Scientist: The target is a bacterial DUF2442 domain-containing protein.

Target sequence: MTTLTLETEPIVNQVTVTDEKLIVELADGRSLIVPLAWYPRLMHASLEERQNWQILGDGYAIEWVDLDEHIGIEGLLAGRRSGESQRSFERWLATRNTPAD

Starting minibinder: SKADIARSKELIPILRSLIAQIRAKLEEFIRVKKAGNNQALVDTLRDQIKALLKEFFKNIREGFRIGGQFLQEFRQLFEQFMALKDKFRAAD

The two are predicted to dock like this:
Amino acid sequence: MTTLTLETEPIVNQVTVTDEKLIVELADGRSLIVPLAWYPRLMHASLEERQNWQILGDGYAIEWVDLDEHIGIEGLLAGRRSGESQRSFERWLATRNTPAD
Amino acid sequence: SKADIARSKELIPILRSLIAQIRAKLEEFIRVKKAGNNQALVDTLRDQIKALLKEFFKNIREGFRIGGQFLQEFRQLFEQFMALKDKFRAAD
Repeated sequence: MTTLTLETEPIVNQVTVTDEKLIVELADGRSLIVPLAWYPRLMHASLEERQNWQILGDGYAIEWVDLDEHIGIEGLLAGRRSGESQRSFERWLATRNTPAD
Repeated sequence: SKADIARSKELIPILRSLIAQIRAKLEEFIRVKKAGNNQALVDTLRDQIKALLKEFFKNIREGFRIGGQFLQEFRQLFEQFMALKDKFRAAD
């Protein structure tokens, strides 16, 4: 297995979610832009849910707590996308449609 | 700090144990799902895996907050967790 050797540590500073893109700005000045469709939970999410992210591990990962979704920076650099099955995604959708009360 | 180092040393075995438990449960989940003859057990294993994943994340979040000399260890454990979570979501 070939391991990527990095000259600088990729550290997440800022996340922007548009209707079509996930934009991740790194501390070293690079920006990673990937299709939002790579992450069906983010594609389905409301604007408020998309904006409710937090940085973990001093920039090593991103968490969307409302979506139970996590994206690690190493996976993002490697081009990893969601492999969630349609059934798993539908199960998650059913949970969201259950009334809180 | 000494307290941070001590806590990190406590967290690492906990996280490793959770990884092992998740891996074992996931293997059983996939096997039982493939057999196709015990939906109740599939549902139970799904819930157990979800609970273990939540417990792992609770602990890794603390490890990431502490960071320090063990940060690379926590990063490696997080990658193992992500691989298991991804495998679960692909299989579920």

Colleague: All the structures and outcomes here are computed predictions, and none has been tested experimentally.

Scientist: The first candidate is K33→E, in the binder's first helix, where the lysine sits near the target's positively charged R87. What happens?

Colleague: It ties with the start in silico, so K33 stays. The glutamate forms a salt bridge with R87, but that pairing seems to count for little.

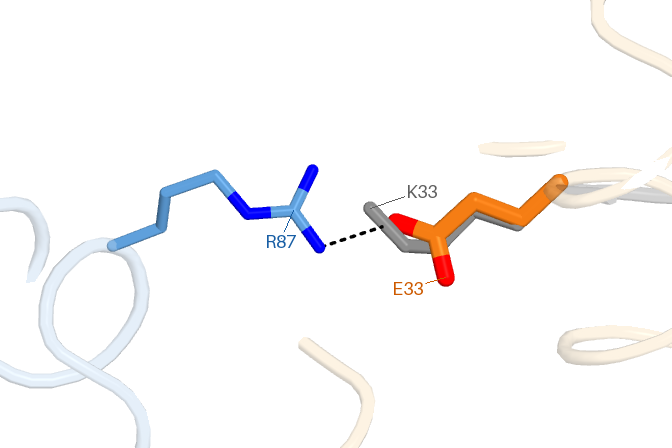
K33→E beside target R87, with the old side chain gray, the new one orange and target residues blue. Only one of the repeated predictions is pictured each time, with dashes for its possible hydrogen bonds; the description keeps to bonds found in a majority of the models.

Scientist: What about R46→K with R89→K? In helix 2, R46 rests against target R91. In helix 3, R89 forms salt bridges with target D68 and E69, touches E84 and bonds to S85 through its backbone.

Colleague: The modelled interface deteriorates sharply. The binder has no reliable placement, so contacts cannot explain the loss, and neither mutation can be blamed alone.

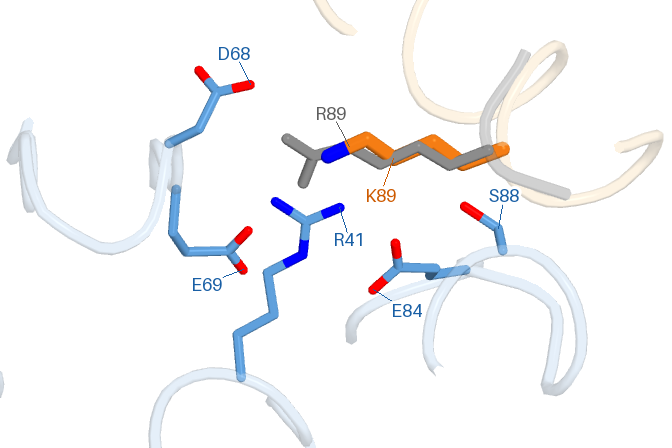
R89→K with target R41, D68, E69 and E84.

Scientist: The binder's terminal residue, D92, touches target S88 and pairs with R91. How does D92→K fare?

Colleague: It underperforms in silico. The lysine still meets S88 but loses the salt bridge to R91, probably the main cost. Binder K85 also trades its bridge to target E69 for a bond to the D68 backbone.

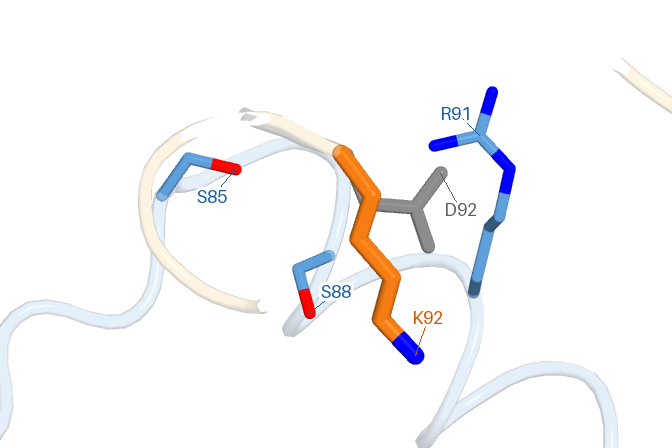
D92→K with target S88 and R91.

Scientist: And R89→Q alone, replacing the arginine that bridges to target D68 and E69?

Colleague: The score hardly moves, and arginine stays. Glutamine gives up both bridges but keeps the contact with target E84 and the backbone bonds to S85, suggesting that the charge is dispensable.

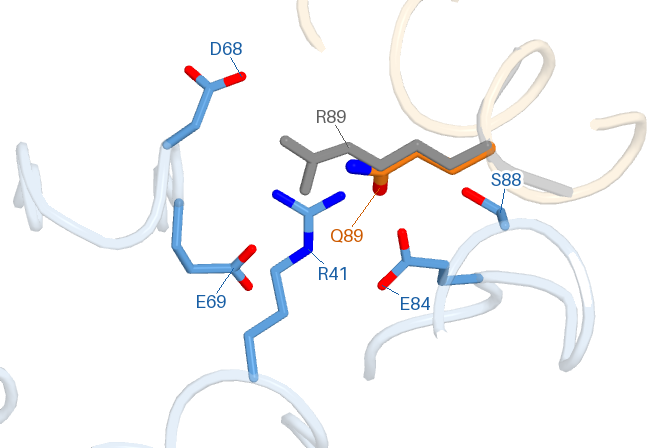
R89→Q with target D68, E69 and E84.

Scientist: Suppose D92→W replaces the acid that pairs with target R91.

Colleague: That is expected to hurt badly. Tryptophan lies against target S88 and R91, but the salt bridge goes, as does binder R46's packing against R91. As with lysine, touching this helix seems a poor substitute for complementing its charge.

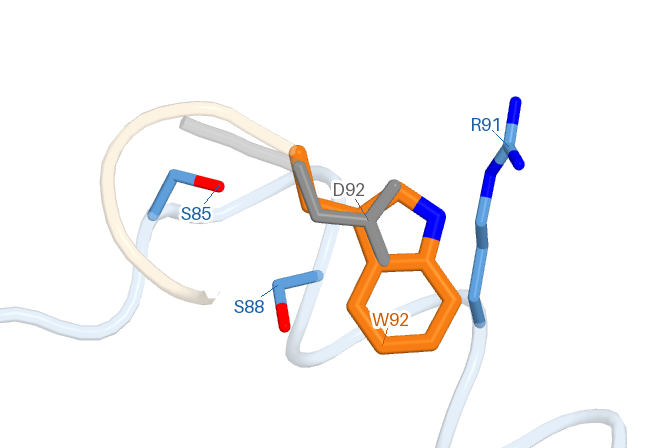
D92→W with target S88 and R91.

Scientist: In helix 3, binder E79 leans on and hydrogen-bonds to target Y60, close to the target's acidic E74. What does E79→D do?

Colleague: The modelled interface improves, making this the best design so far. Aspartate keeps both interactions with Y60, and its shorter reach probably eases repulsion from E74.

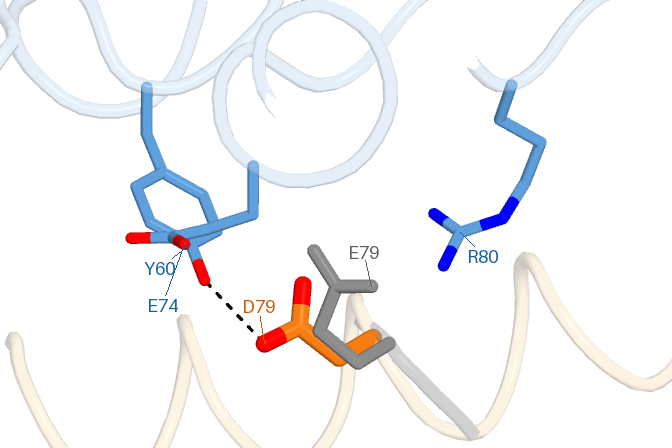
E79→D with target Y60 and E74.

Scientist: With D79 carried forward, what about R89→H, again removing the partner of target D68 and E69?

Colleague: It is inferior by the score. Histidine keeps the contacts with target E84 and S85 but loses the bridges, and binder K85 loses a hydrogen bond to target H70. Since glutamine manages without the bridges, the ring may be an awkward fit.

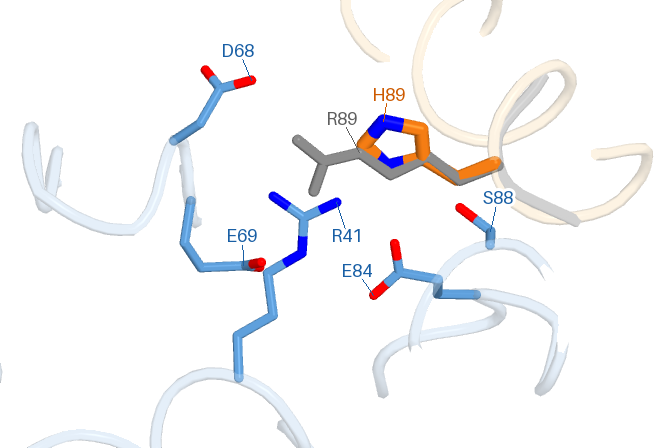
R89→H with target D68, E69 and E84.

Scientist: Take R46→Y with R89→Y, changing the arginines that face target R91 and the acidic D68 and E69.

Colleague: The modelled interaction gets weaker. The tyrosines retain packing against target R91 and E84, but the bridges from position 89 vanish, and binder F57 leaves target L56 and E63. New salt bridges from binder D43 and D92 to target R91 and R87 apparently cannot compensate. Neither tyrosine's effect is isolated.

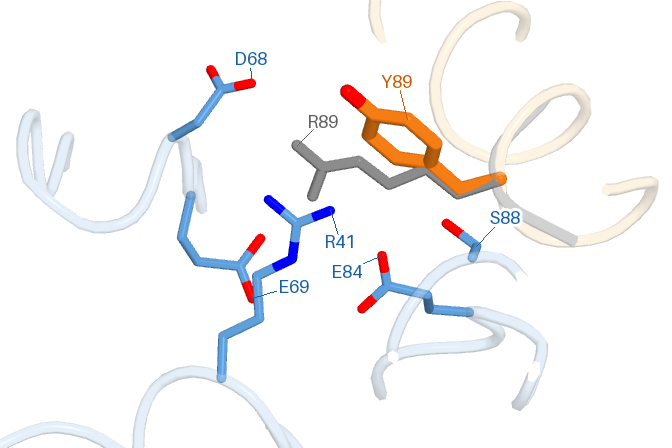
R89→Y with target D68, E69 and E84.

Scientist: Next come D79→G and D86→R, both in helix 3. D79 bonds to target Y60, while D86 only grazes target R80.

Colleague: The pair outperforms the best design so far in silico, and both are carried forward. Glycine nearly lets go of Y60, while R86 lies along R80 and hydrogen-bonds to the target backbone at R81 and S82. Binder L71 gains contact with target D58, and binder R75 gains bonds to D58 and Y60. The helix may settle more closely, though the credit cannot be divided.

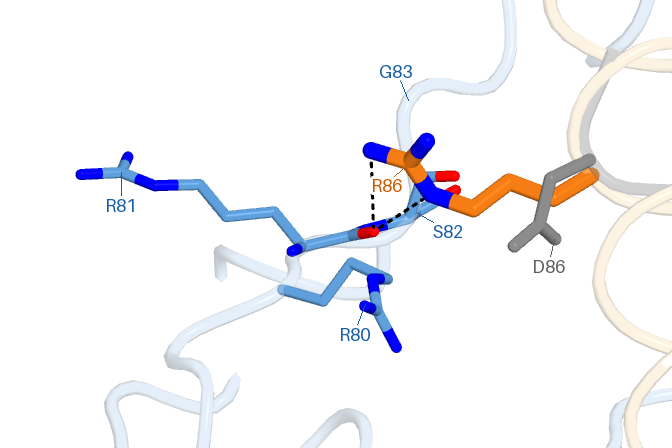
D86→R with target R80, R81 and S82.

Scientist: Then what does R86→N do, given the arginine's contacts with target R80, R81 and S82?

Colleague: It is expected to hurt. Asparagine makes no lasting contact, binder M82 loses its packing against target A61 and G72, and binder R75 loses its bond to D58. Arginine's length probably matters for reaching this loop.

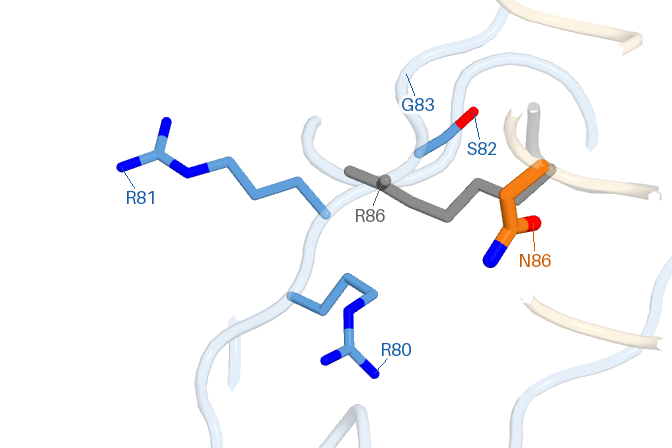
R86→N with target R80, R81 and S82.

Scientist: Another helix 3 candidate combines Q72→N and G79→L. Q72 has no consistent target partner, and G79 just brushes target Y60.

Colleague: This one underperforms in silico. N72 remains unengaged and L79 meets target E74, while binder L71 loses target G57 and binder R75 loses bonds to D58 and Y60. Leucine's bulk may hold the helix away, although N72 could contribute.

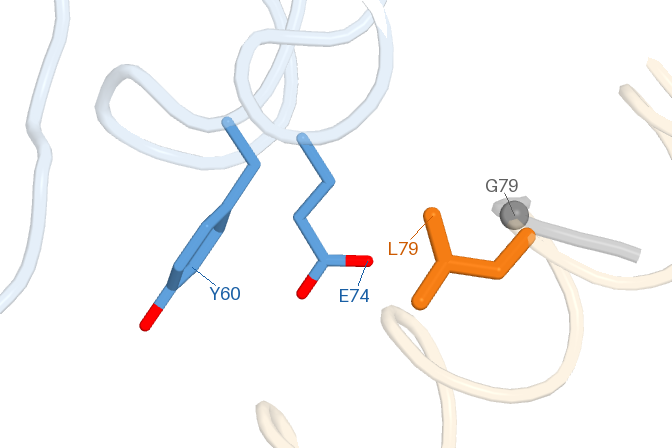
G79→L with target Y60 and E74.

Scientist: How about R46→G with R86→F? These arginines contact target R91 and the R80 to S82 stretch, respectively.

Colleague: By the score, it is far inferior. Glycine loses R91, and phenylalanine covers target R80, S82 and G83 without arginine's hydrogen bonds. Binder R75 and F78 shed contacts too. Lost bonds and a helix loosened by glycine are both plausible causes.

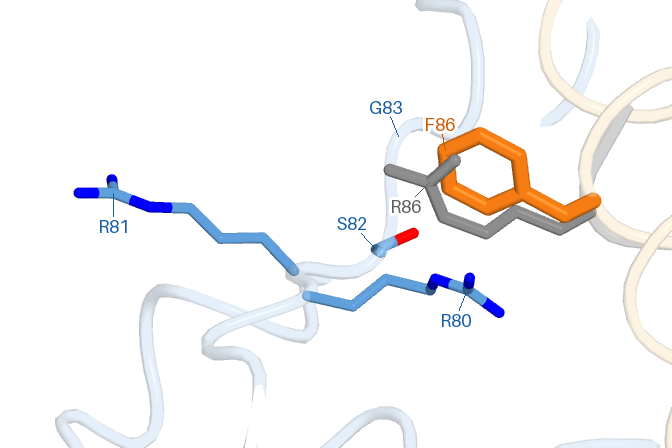
R86→F with target R80, S82 and G83.

Scientist: Binder R75, in helix 3, pairs with target E9, bonds to the backbone of G57 and D58, and contacts Y60. What follows from R75→A?

Colleague: The modelled interface deteriorates. Alanine keeps only the packing against Y60, and binder L71 and F78 lose contacts as well. The long, charged side chain probably anchors this part of the helix.

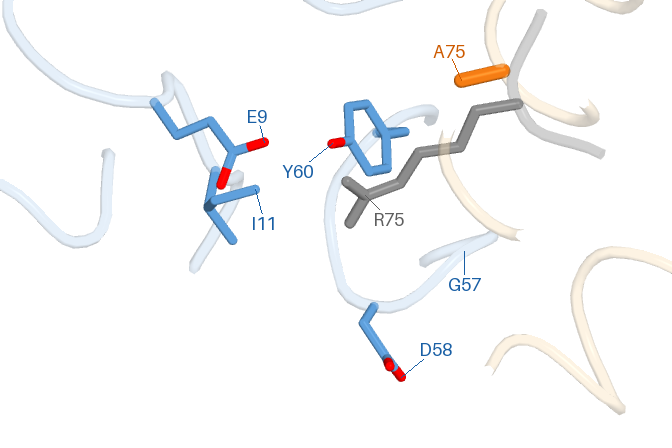
R75→A with target E9, G57, D58 and Y60.

Scientist: In helix 2, binder F57 sits against target L56, E63 and H70. What about F57→M?

Colleague: The modelled interaction gets stronger, so M57 joins the best design so far. Methionine touches only H70, so the contacts do not explain the gain. A flexible side chain might simply fit with less strain.

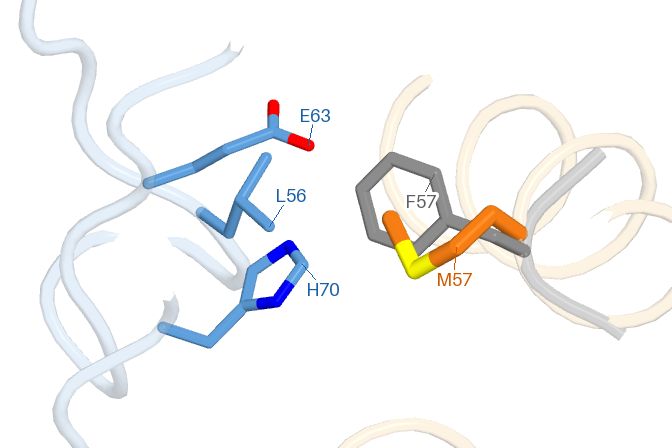
F57→M with target L56, E63 and H70.

Scientist: R89→E reverses a charge that lies near target R41 as well as D68 and E69. How does it compare?

Colleague: It comes out about level in silico and is not kept. Glutamate trades the old bridges for one with R41, sits near the like charge of target E84, and preserves the backbone bonds to S85. These mixed surroundings seem to accept either charge.

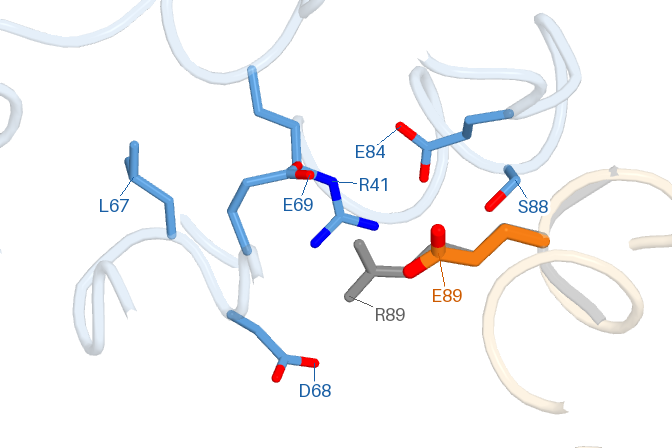
R89→E with target R41, D68, E69 and E84.

Scientist: And F78→Y with G79→D? From helix 3, F78 nestles among target L56, Y60, A61 and H70, while G79 scarcely reaches Y60.

Colleague: Together they are expected to hurt. Tyrosine loses L56 and H70. Aspartate bonds to Y60 but lies near target E74, and binder R75 loses bonds to D58 and Y60. Either the added hydroxyl or the restored acid could be responsible.

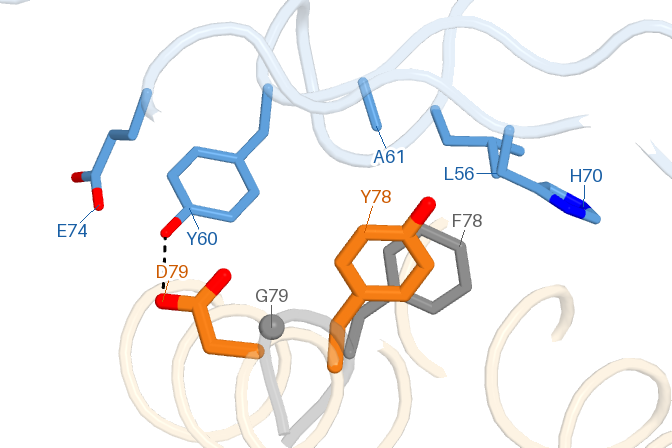
F78→Y and G79→D with target L56, Y60, A61, H70 and E74.

Scientist: What if F78→E alone replaces the ring in that same patch?

Colleague: The modelled interaction gets much weaker. Glutamate retains only target L56, and binder R75 loses its bonds to the target backbone at G57 and D58, despite gaining a salt bridge to D58. Putting a charge into this largely nonpolar site is probably costly.

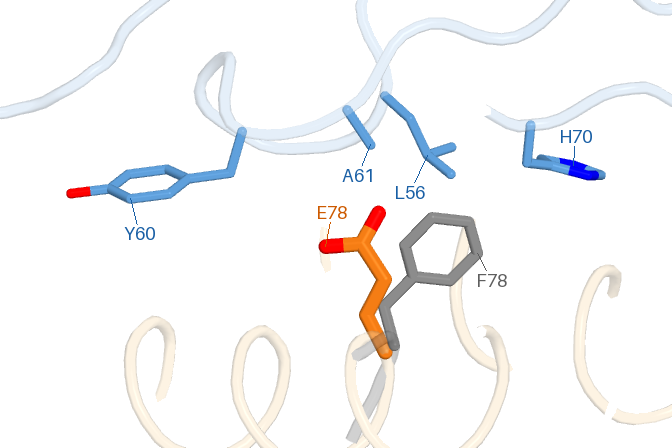
F78→E with target L56, Y60, A61 and H70.

Scientist: Late in helix 3, binder A90 skims target G83 and S85. What does A90→K change?

Colleague: The prediction is essentially unchanged, and alanine stays. Lysine makes the same glancing contact, apparently finding no partner for its charge.

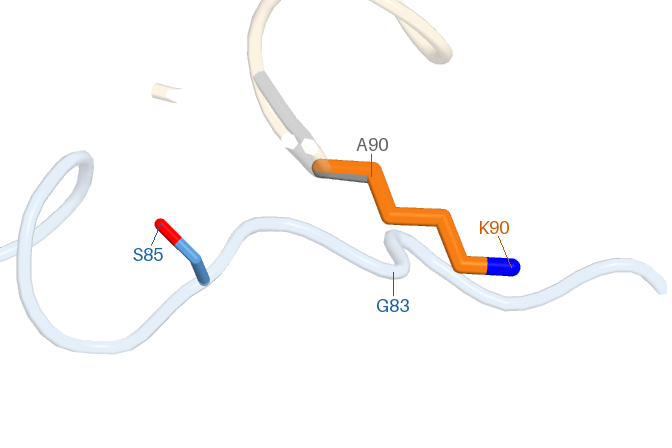
A90→K with target G83 and S85.

Scientist: In the same helix, K85 forms a salt bridge with target D68 and hydrogen-bonds to its backbone and to H70. How does K85→N do?

Colleague: The score is about the same, so lysine remains. Asparagine loses those bonds and hardly reaches H70, but binder F81 now rests against H70, which may offset the loss.

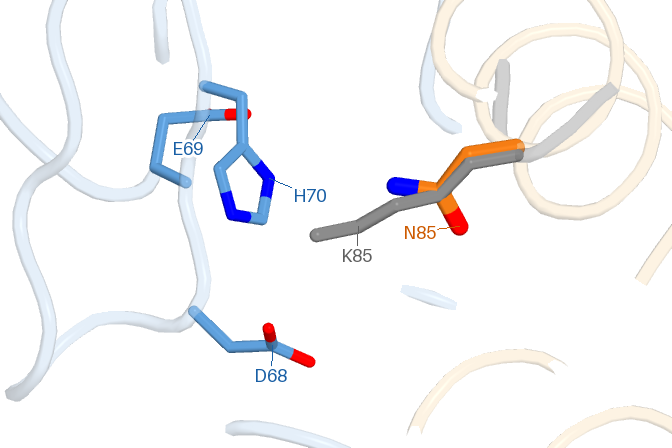
K85→N with target D68, E69 and H70.

Scientist: Which design is best overall?

Colleague: The one carrying F57→M, E79→G and D86→R, which far outperforms the start in silico and has a confidently predicted interface.

Its sequence: SKADIARSKELIPILRSLIAQIRAKLEEFIRVKKAGNNQALVDTLRDQIKALLKEFMKNIREGFRIGGQFLQEFRQLFGQFMALKRKFRAAD

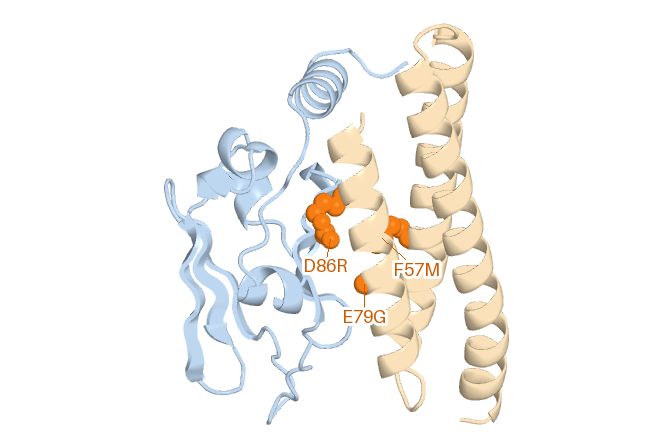
The final complex, with the target pale blue, the binder pale orange and side chains that differ from the start as orange spheres.

Scientist: So what does this target want from a binder?

Colleague: The predictions favor an interface carried mainly by helix 3. They favor phenylalanine at 78 against target L56, Y60, A61 and H70, with binder M82 packed alongside, and arginines at 75 and 86 to reach the target loops around D58 and R80. Position 79 appears best kept small, methionine is preferred to phenylalanine at 57, and an acid at 92 suits target R91.

Position 89 accepts arginine, glutamine or glutamate, all retaining backbone bonds to target S85, and binder positions 33, 85 and 90 tolerate the mutations tried. The predictions disfavor an acid at 78, shortening 75 or 86, histidine at 89, and lysine or tryptophan at 92. Keeping binder R46 looks prudent, although it is only ever changed alongside another residue.